# Fitting an antibody Fv to an AlpA family protein

The target is an AlpA family phage regulatory protein. The site engaged by the antibody Fv includes an arginine-bearing helix, the serine-containing loop after it and a neighbouring hydrophobic patch.

Target sequence: MSTTFISPTPEQRLQVLRNYGEQGDRLVRERERQRITSISRSTAWKLEQVGKFPQRKSIGLKSCGWLLSDLLCWINER

Starting Fv: VH: QVQLVQSGAEVKKPGASVKVSCKASGYTFTKYNTNWVRQAPGQGLEWMGEIFPDDGDTYYDEKFQGRVTMTRDTSISTAYMELSRLRSDDTAVYYCARGKPGIPFAFDYWGQGTTVTVSS VL: DIQMTQSPSFLSASVGDRVTITCRASQSVYKRLAWYQQKPEKAPKRLIYKASSLDSGVPSRFSGSGSGTEFTLTISSLQPEDFATYYCQQLYSEQLTFGQGTKLEIK

Computed backbone of the complex, before any changes:
Amino acid sequence: MSTTFISPTPEQRLQVLRNYGEQGDRLVRERERQRITSISRSTAWKLEQVGKFPQRKSIGLKSCGWLLSDLLCWINER
Amino acid sequence: QVQLVQSGAEVKKPGASVKVSCKASGYTFTKYNTNWVRQAPGQGLEWMGEIFPDDGDTYYDEKFQGRVTMTRDTSISTAYMELSRLRSDDTAVYYCARGKPGIPFAFDYWGQGTTVTVSS
Amino acid sequence: DIQMTQSPSFLSASVGDRVTITCRASQSVYKRLAWYQQKPEKAPKRLIYKASSLDSGVPSRFSGSGSGTEFTLTISSLQPEDFATYYCQQLYSEQLTFGQGTKLEIK
């Protein structure tokens, strides 16, 4: 059973990015999100609706995605 | 304990289709994507595409778009790759490979390969 | 898509030698690069992911380095079981392309 996703602290974000060799956080769009998490668009959407997946972030009208650090923390908790 | 076991060798004529199966065991099939890679005799590895088994979403390399169909049956943890309108240069070993979650995305387990020979 | 070019295509070396194989990408793939070993009649086996991270169970004589467009795989002291074909793969673009391979033969 999937657990509720709780937003990482700034320290947890820095640690997970370092552990994966990432220089910094960034927005990740749907196609890359699928490859990072290995779950489909529909599964990610369903989990997001019930608080078991990171919520999408928006920058501007048509630009959205997930924070990389959110996705990596979600993978680690699985 | 993770295993990907593929169907047996196939001999086909040009214009036919081939469907290769890849049965997964030792892991939750729907939590990992499945990739297909081929290797022509004496040649290198060529990525063909991927399928996400939980809902069957797919992405294909442009070279194979229109000729390849990737499917799965989650009840038996099996992925399939079908290639149509076969040509002699489709002669190759076809591999399935598991995509590991994370960055960078990578293929951690591979099937044993299925030899497909296309000859007139 | 991103072209991956390996150098050399063939390499002849002796047990105990230090061997370096290079992989060049036509555009930056950052650190999204994997190295695979393939022995005759066998499926490829992952050695290195993330350009420099060793896969579990891979001997420490294997190492990877690089980022962007230039990457190297190094075997510090060649062993008999290391004679194989080596492939790099970029995992940055939507099409996950491989290098053409480097066949490492015993001298």

Residues are numbered sequentially along each chain, not by an antibody scheme. All structures and outcomes here are computed, and none has been checked by experiment.

At the start, heavy-chain Glu50 forms salt bridges with target Arg31 and Arg35, while heavy-chain Phe52 rests against target Gln34 and Ser38. Heavy-chain Asp54 and Asp55 both hydrogen-bond to target Ser40. Each trial is compared with the parent, the best design so far.

## The heavy-chain loops at the helix and loop

Trial 1. What happens with heavy-chain N33F, in CDR-H1?

Prediction: A large loss of predicted affinity. Asn33 only grazes target Ser38, whereas phenylalanine lies against target Gln34 and Arg35. Some contacts form elsewhere, but heavy-chain Asp54 loses its hold on target Ser40. The ring may need more room than this position offers.

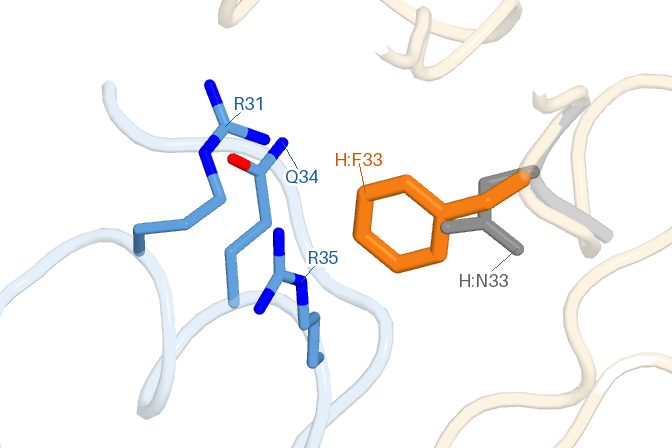
Heavy-chain N33F near target Arg31, Gln34 and Arg35, with the old side chain gray, the new one orange and target residues blue. Each close-up shows one of several predicted models, with close polar atoms joined by dashes; only those that persist from model to model count as bonds in the text.

Trial 2. How does heavy-chain P101M, in CDR-H3, fare?

Prediction: The substitution is predicted to be harmful. Both side chains sit against target Ser38, so the contacts do not explain the difference. Proline restricts the backbone and may help set the loop's shape.

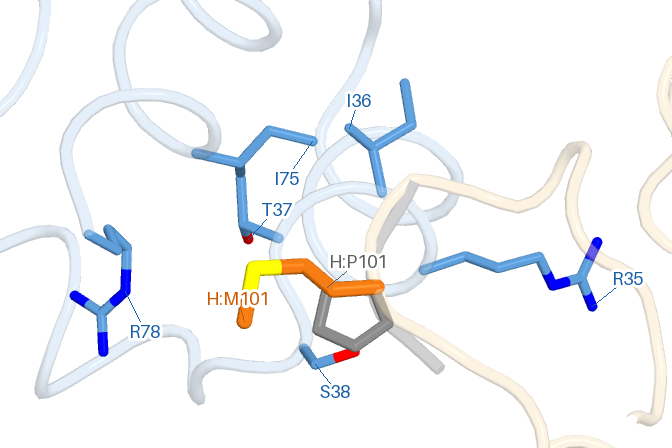
Heavy-chain P101M, with target residues including Thr37, Ser38 and Arg78.

Trial 3. What does heavy-chain I103P do further along CDR-H3?

Prediction: Predicted binding is weaker. Ile103 contacts target Ile36 and Leu68; proline keeps Ile36 and trades Leu68 for Tyr20 and Leu72. That exchange offers no clear cause, though proline's rigidity or lack of a backbone NH could matter.

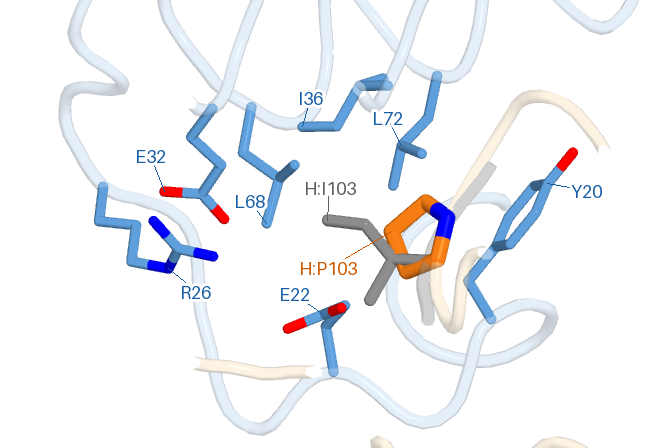
Heavy-chain I103P near target Tyr20, Ile36, Leu68 and Leu72.

Trial 4. What about heavy-chain I103W at the same position?

Prediction: Predicted affinity decreases. Tryptophan retains target Ile36, gives up Leu68, reaches Tyr20 and hydrogen-bonds to Glu22. The added contacts leave the loss unexplained, and the parent keeps Ile103.

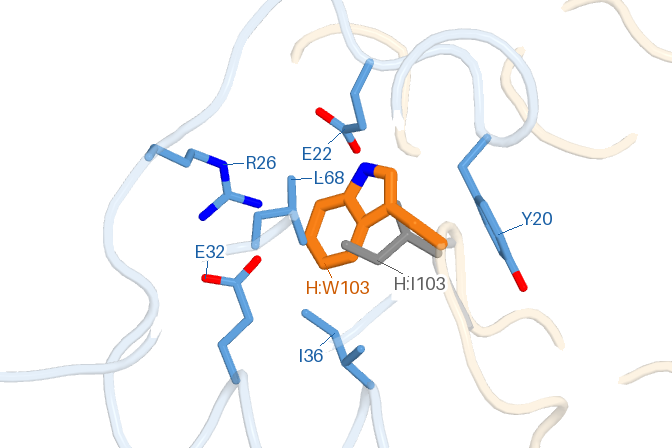
Heavy-chain I103W near target Tyr20, Glu22, Ile36 and Leu68.

Trial 5. How does the interface respond to heavy-chain G102R, in CDR-H3?

Prediction: A large predicted loss. Gly102 makes a backbone-to-backbone hydrogen bond with target Ile36, but the arginine variant cannot be placed reliably on the target. Such a close backbone approach probably leaves little space for a side chain.

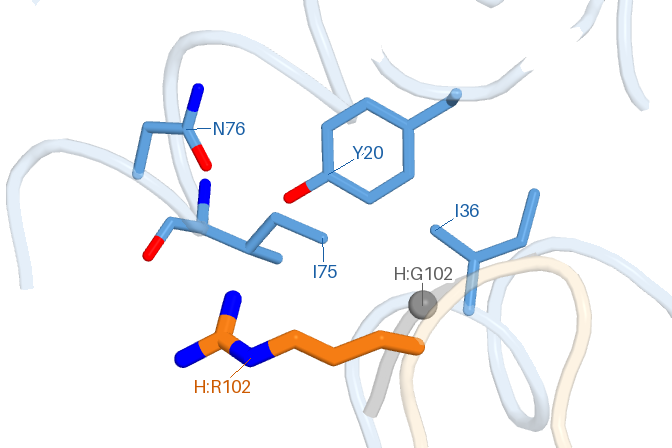
Heavy-chain G102R with target Tyr20, Ile36, Ile75 and Asn76.

Trial 6. What is the effect of heavy-chain Y59W, in CDR-H2?

Prediction: Predicted binding is much weaker. Tyr59 lies along target Arg31, and tryptophan extends to Arg35 as well. Light-chain Glu94 also gains a salt bridge to target Arg31. These contacts look favorable and do not account for the result; the larger ring may simply fit less well.

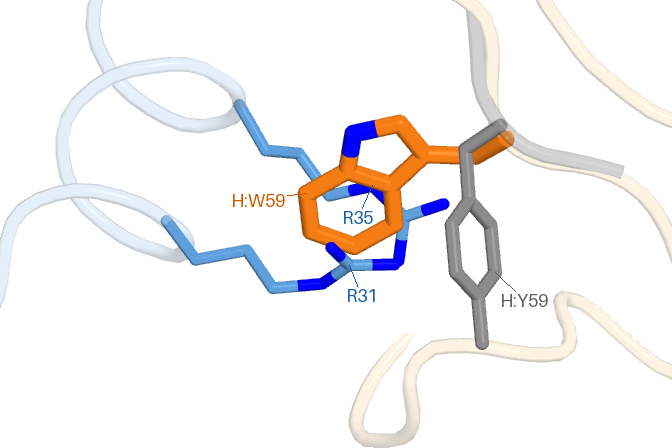
Heavy-chain Y59W beside target Arg31 and Arg35.

## The charged flanks of the site

Trial 7. What follows from pairing heavy-chain K100R, in CDR-H3, with light-chain R32I, in CDR-L1?

Prediction: Predicted affinity decreases sharply, so the starting design remains the parent. Heavy-chain position 100 swaps a marginal contact with target Ser38 for one with Arg35. Light-chain Ile32 removes a positive charge near target Arg26, but also the salt bridge to target Glu32. Heavy-chain Asp54 and Asp55 lose some contact with target Ser40. The missing salt bridge is a plausible cause, although neither substitution is tested alone.

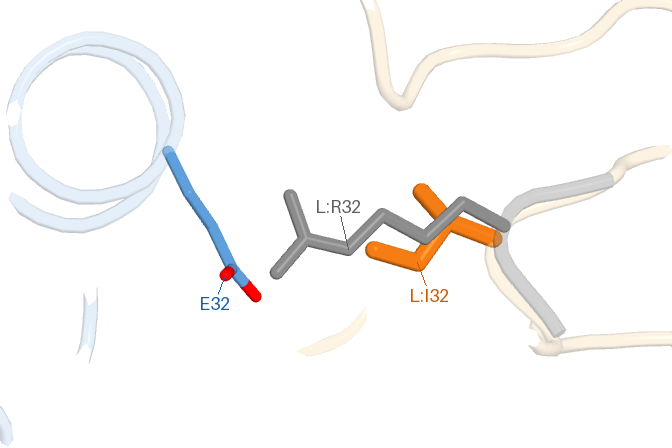
Light-chain R32I beside target Glu32.

Trial 8. What follows from pairing heavy-chain D54E, in CDR-H2, with light-chain Y30S, in CDR-L1?

Prediction: A predicted gain, and both substitutions enter the parent. Like Asp54, the longer Glu54 hydrogen-bonds to target Ser40 and Thr43, but it also reaches Lys46 for a salt bridge. Light-chain Tyr30 has no consistent partner, whereas Ser30 meets target Gly21 and hydrogen-bonds to Glu22.

The pose shifts: heavy-chain Phe52 gains target Ile39 and Ser40, while heavy-chain Gly102 and Ile103 release target Ile36. Better polar pairing on either flank could explain the gain, and the credit cannot be divided.

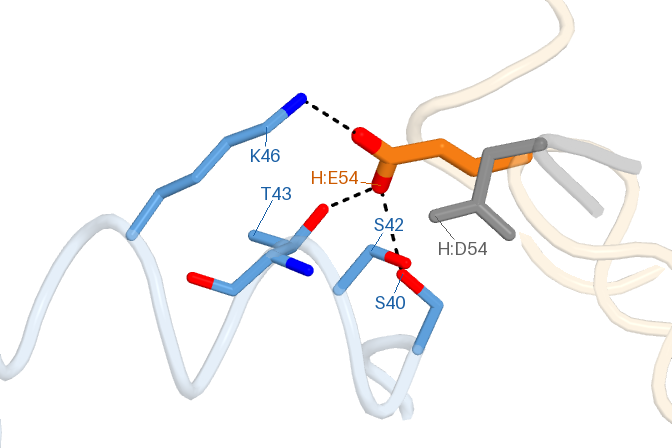
Heavy-chain D54E with target Ser40, Ser42, Thr43 and Lys46.

## Side chains around the central helix

Trial 9. How does heavy-chain N33F behave in this new parent?

Prediction: It is predicted to be very harmful. Asn33 has no persistent contact here, and phenylalanine again presses against target Gln34 and Arg35. The pose moves, costing heavy-chain Glu54 its salt bridge to target Lys46 and a hydrogen bond to Thr43. Heavy-chain Asp57 switches from target Gln34 to Arg31. As before, the ring seems to fit at the expense of CDR-H2.

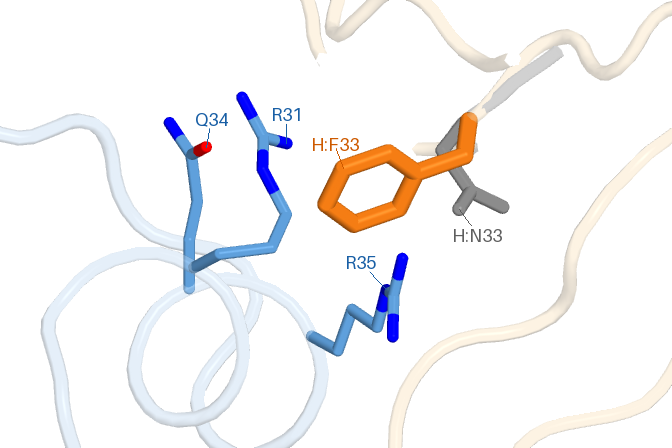
Heavy-chain N33F with target Arg31, Gln34 and Arg35.

Trial 10. What does heavy-chain F52S, in CDR-H2, do?

Prediction: Predicted binding is far weaker. Phe52 spans target Gln34, Ser38, Ile39 and Ser40, while serine merely brushes Gln34. In the shifted pose, heavy-chain Glu54 loses target Lys46, and heavy-chain Asp57 and Tyr59 lose their hydrogen bonds to target Gln34. The broad ring probably both covers the target loop and positions its polar neighbours.

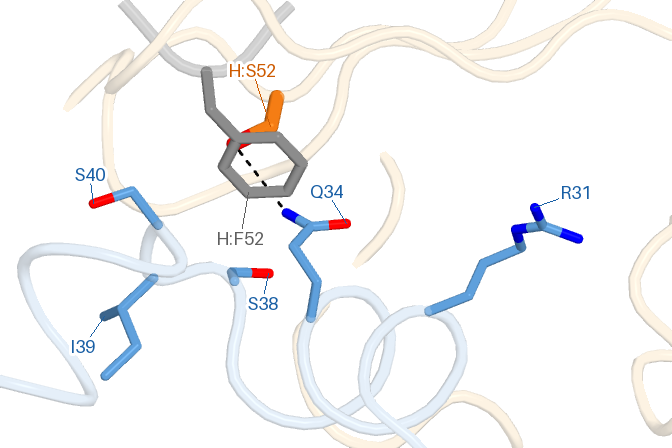
Heavy-chain F52S near target Gln34, Ser38, Ile39 and Ser40.

Trial 11. How does light-chain R32W, in CDR-L1, compare with the parent?

Prediction: A large predicted loss. Arg32 now forms salt bridges with target Glu22 and Glu32 and leans on Ile36. With tryptophan, no dependable binding arrangement emerges. Together with trial 7, this suggests that the acidic patch favors a positive partner despite nearby target Arg26.

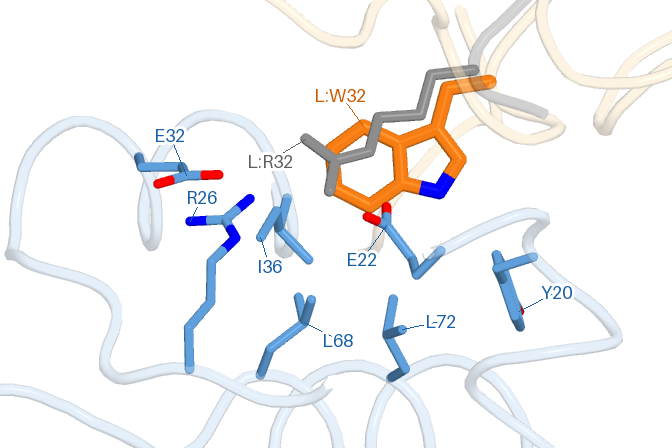
Light-chain R32W, laid onto the parent's pose, near target Glu22, Arg26, Glu32 and Ile36.

## CDR-H3 and CDR-H1

Trial 12. What happens with heavy-chain I103T?

Prediction: Predicted affinity increases, and Thr103 is carried forward. Neither residue holds a stable target contact in this comparison, so contacts give no explanation. With isoleucine no longer on the hydrophobic patch, a smaller polar residue may suit the loop better. Threonine also avoids proline's constraint and tryptophan's bulk, though those results come from a different parent.

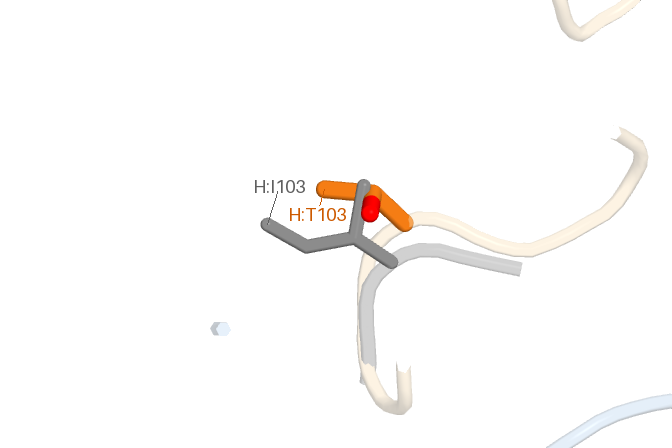
Heavy-chain I103T, with no target residue close enough to draw.

Trial 13. What is the effect of heavy-chain K31L, in CDR-H1?

Prediction: The substitution is predicted to be helpful and joins the parent. Lys31 has no lasting contact by now, and leucine only skims target Met1, so direct packing explains little. Lys31 lies near target Arg78 in the starting design, which hints that removing its positive charge may ease repulsion.

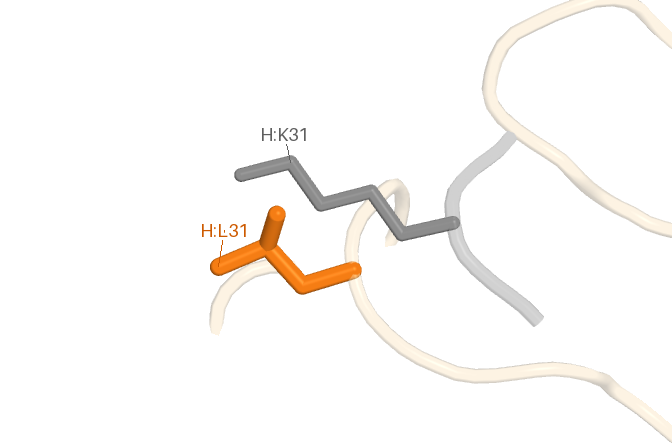
Heavy-chain K31L, with no target residue near enough to be shown.

Trial 14. How does heavy-chain G102A fare?

Prediction: Predicted binding is weaker. In this parent, Gly102 makes a backbone-to-backbone hydrogen bond with target Thr37; alanine contacts target Arg78 instead. Heavy-chain Pro101 loses Arg78, and heavy-chain Thr103 loses the packing and hydrogen bond it now makes with target Arg35. Even a methyl group appears to disturb CDR-H3, despite new hydrogen bonds from CDR-H2.

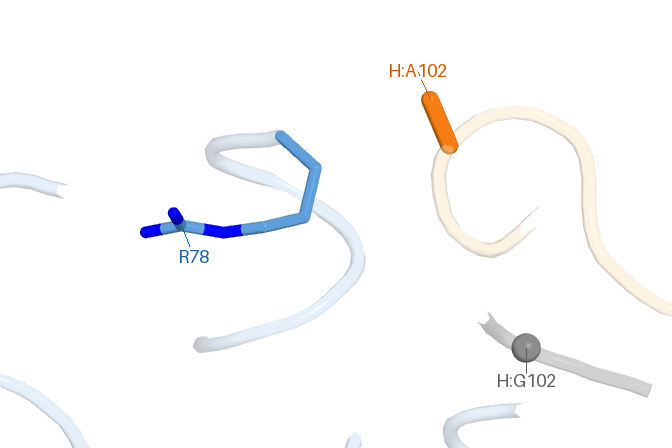
Heavy-chain G102A beside target Arg78.

Trial 15. What does heavy-chain N33F do with heavy-chain Leu31 and Thr103 in place?

Prediction: Predicted affinity decreases greatly, and the parent stands. Asn33 now nestles against target Ser38, while the phenylalanine variant has no trustworthy placement. The same outcome in different parents suggests a persistent limit on space.

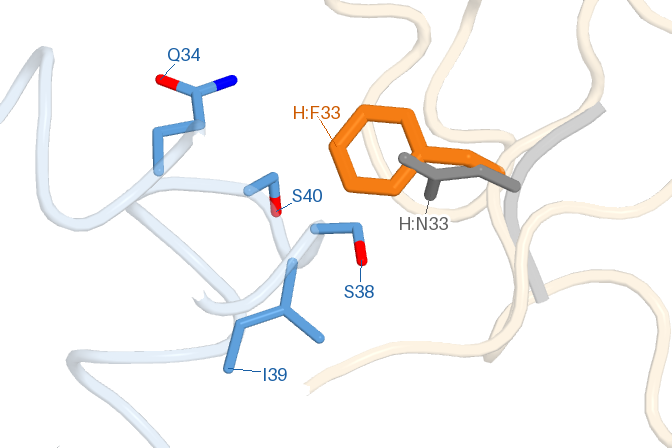
Heavy-chain N33F, laid onto the parent's pose, with target Gln34, Ser38, Ile39 and Ser40.

## The whole interface

The best design carries heavy-chain K31L, D54E and I103T with light-chain Y30S, for a large predicted gain over the start. Its interface is modelled with confidence.

Final Fv: VH: QVQLVQSGAEVKKPGASVKVSCKASGYTFTLYNTNWVRQAPGQGLEWMGEIFPEDGDTYYDEKFQGRVTMTRDTSISTAYMELSRLRSDDTAVYYCARGKPGTPFAFDYWGQGTTVTVSS VL: DIQMTQSPSFLSASVGDRVTITCRASQSVSKRLAWYQQKPEKAPKRLIYKASSLDSGVPSRFSGSGSGTEFTLTISSLQPEDFATYYCQQLYSEQLTFGQGTKLEIK

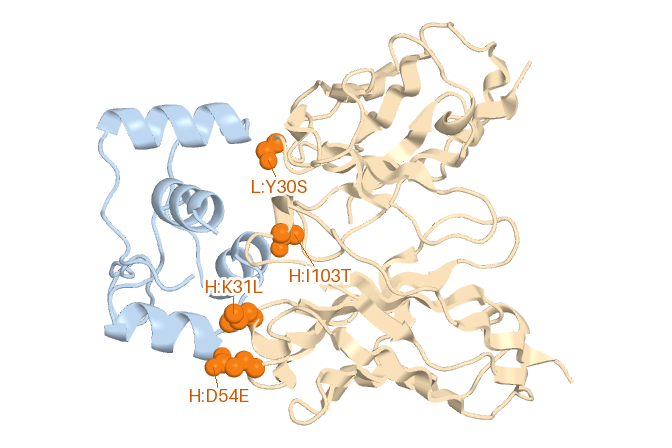
The final complex, with the target pale blue, the binder pale orange and side chains that differ from the start as orange spheres.

The predictions favor an aromatic anchor among acidic residues in CDR-H2. Heavy-chain Phe52 covers target Gln34 and Ser38 through Ser40, and heavy-chain Tyr59 lies along target Arg31. Heavy-chain Glu50 and Glu54 pair with target Arg35 and Lys46, respectively, while heavy-chain Asp55 and Asp57 supply hydrogen bonds.

In CDR-H3, they favor a compact loop that approaches the target backbone. Heavy-chain Pro101 meets target Ile39, Trp74 and Arg78, heavy-chain Gly102 bonds to target Thr37, and small, polar heavy-chain Thr103 ends up hydrogen-bonded to target Arg35, Ile36 and Ser38. In CDR-H1, leucine is preferred to lysine at position 31.

The target's Glu22 is best served here by positive light-chain Arg32, joined by light-chain Ser30, whose contribution is not separated from that of heavy-chain Glu54. Light-chain Ser93, Glu94 and Leu96 gather around target Arg35.

The predictions disfavor shrinking heavy-chain Phe52, replacing heavy-chain Pro101 or Gly102, and making light-chain position 32 hydrophobic. They also disfavor phenylalanine at heavy-chain 33, tryptophan at heavy-chain 59, and proline or tryptophan at heavy-chain 103, even where these touch more of the target.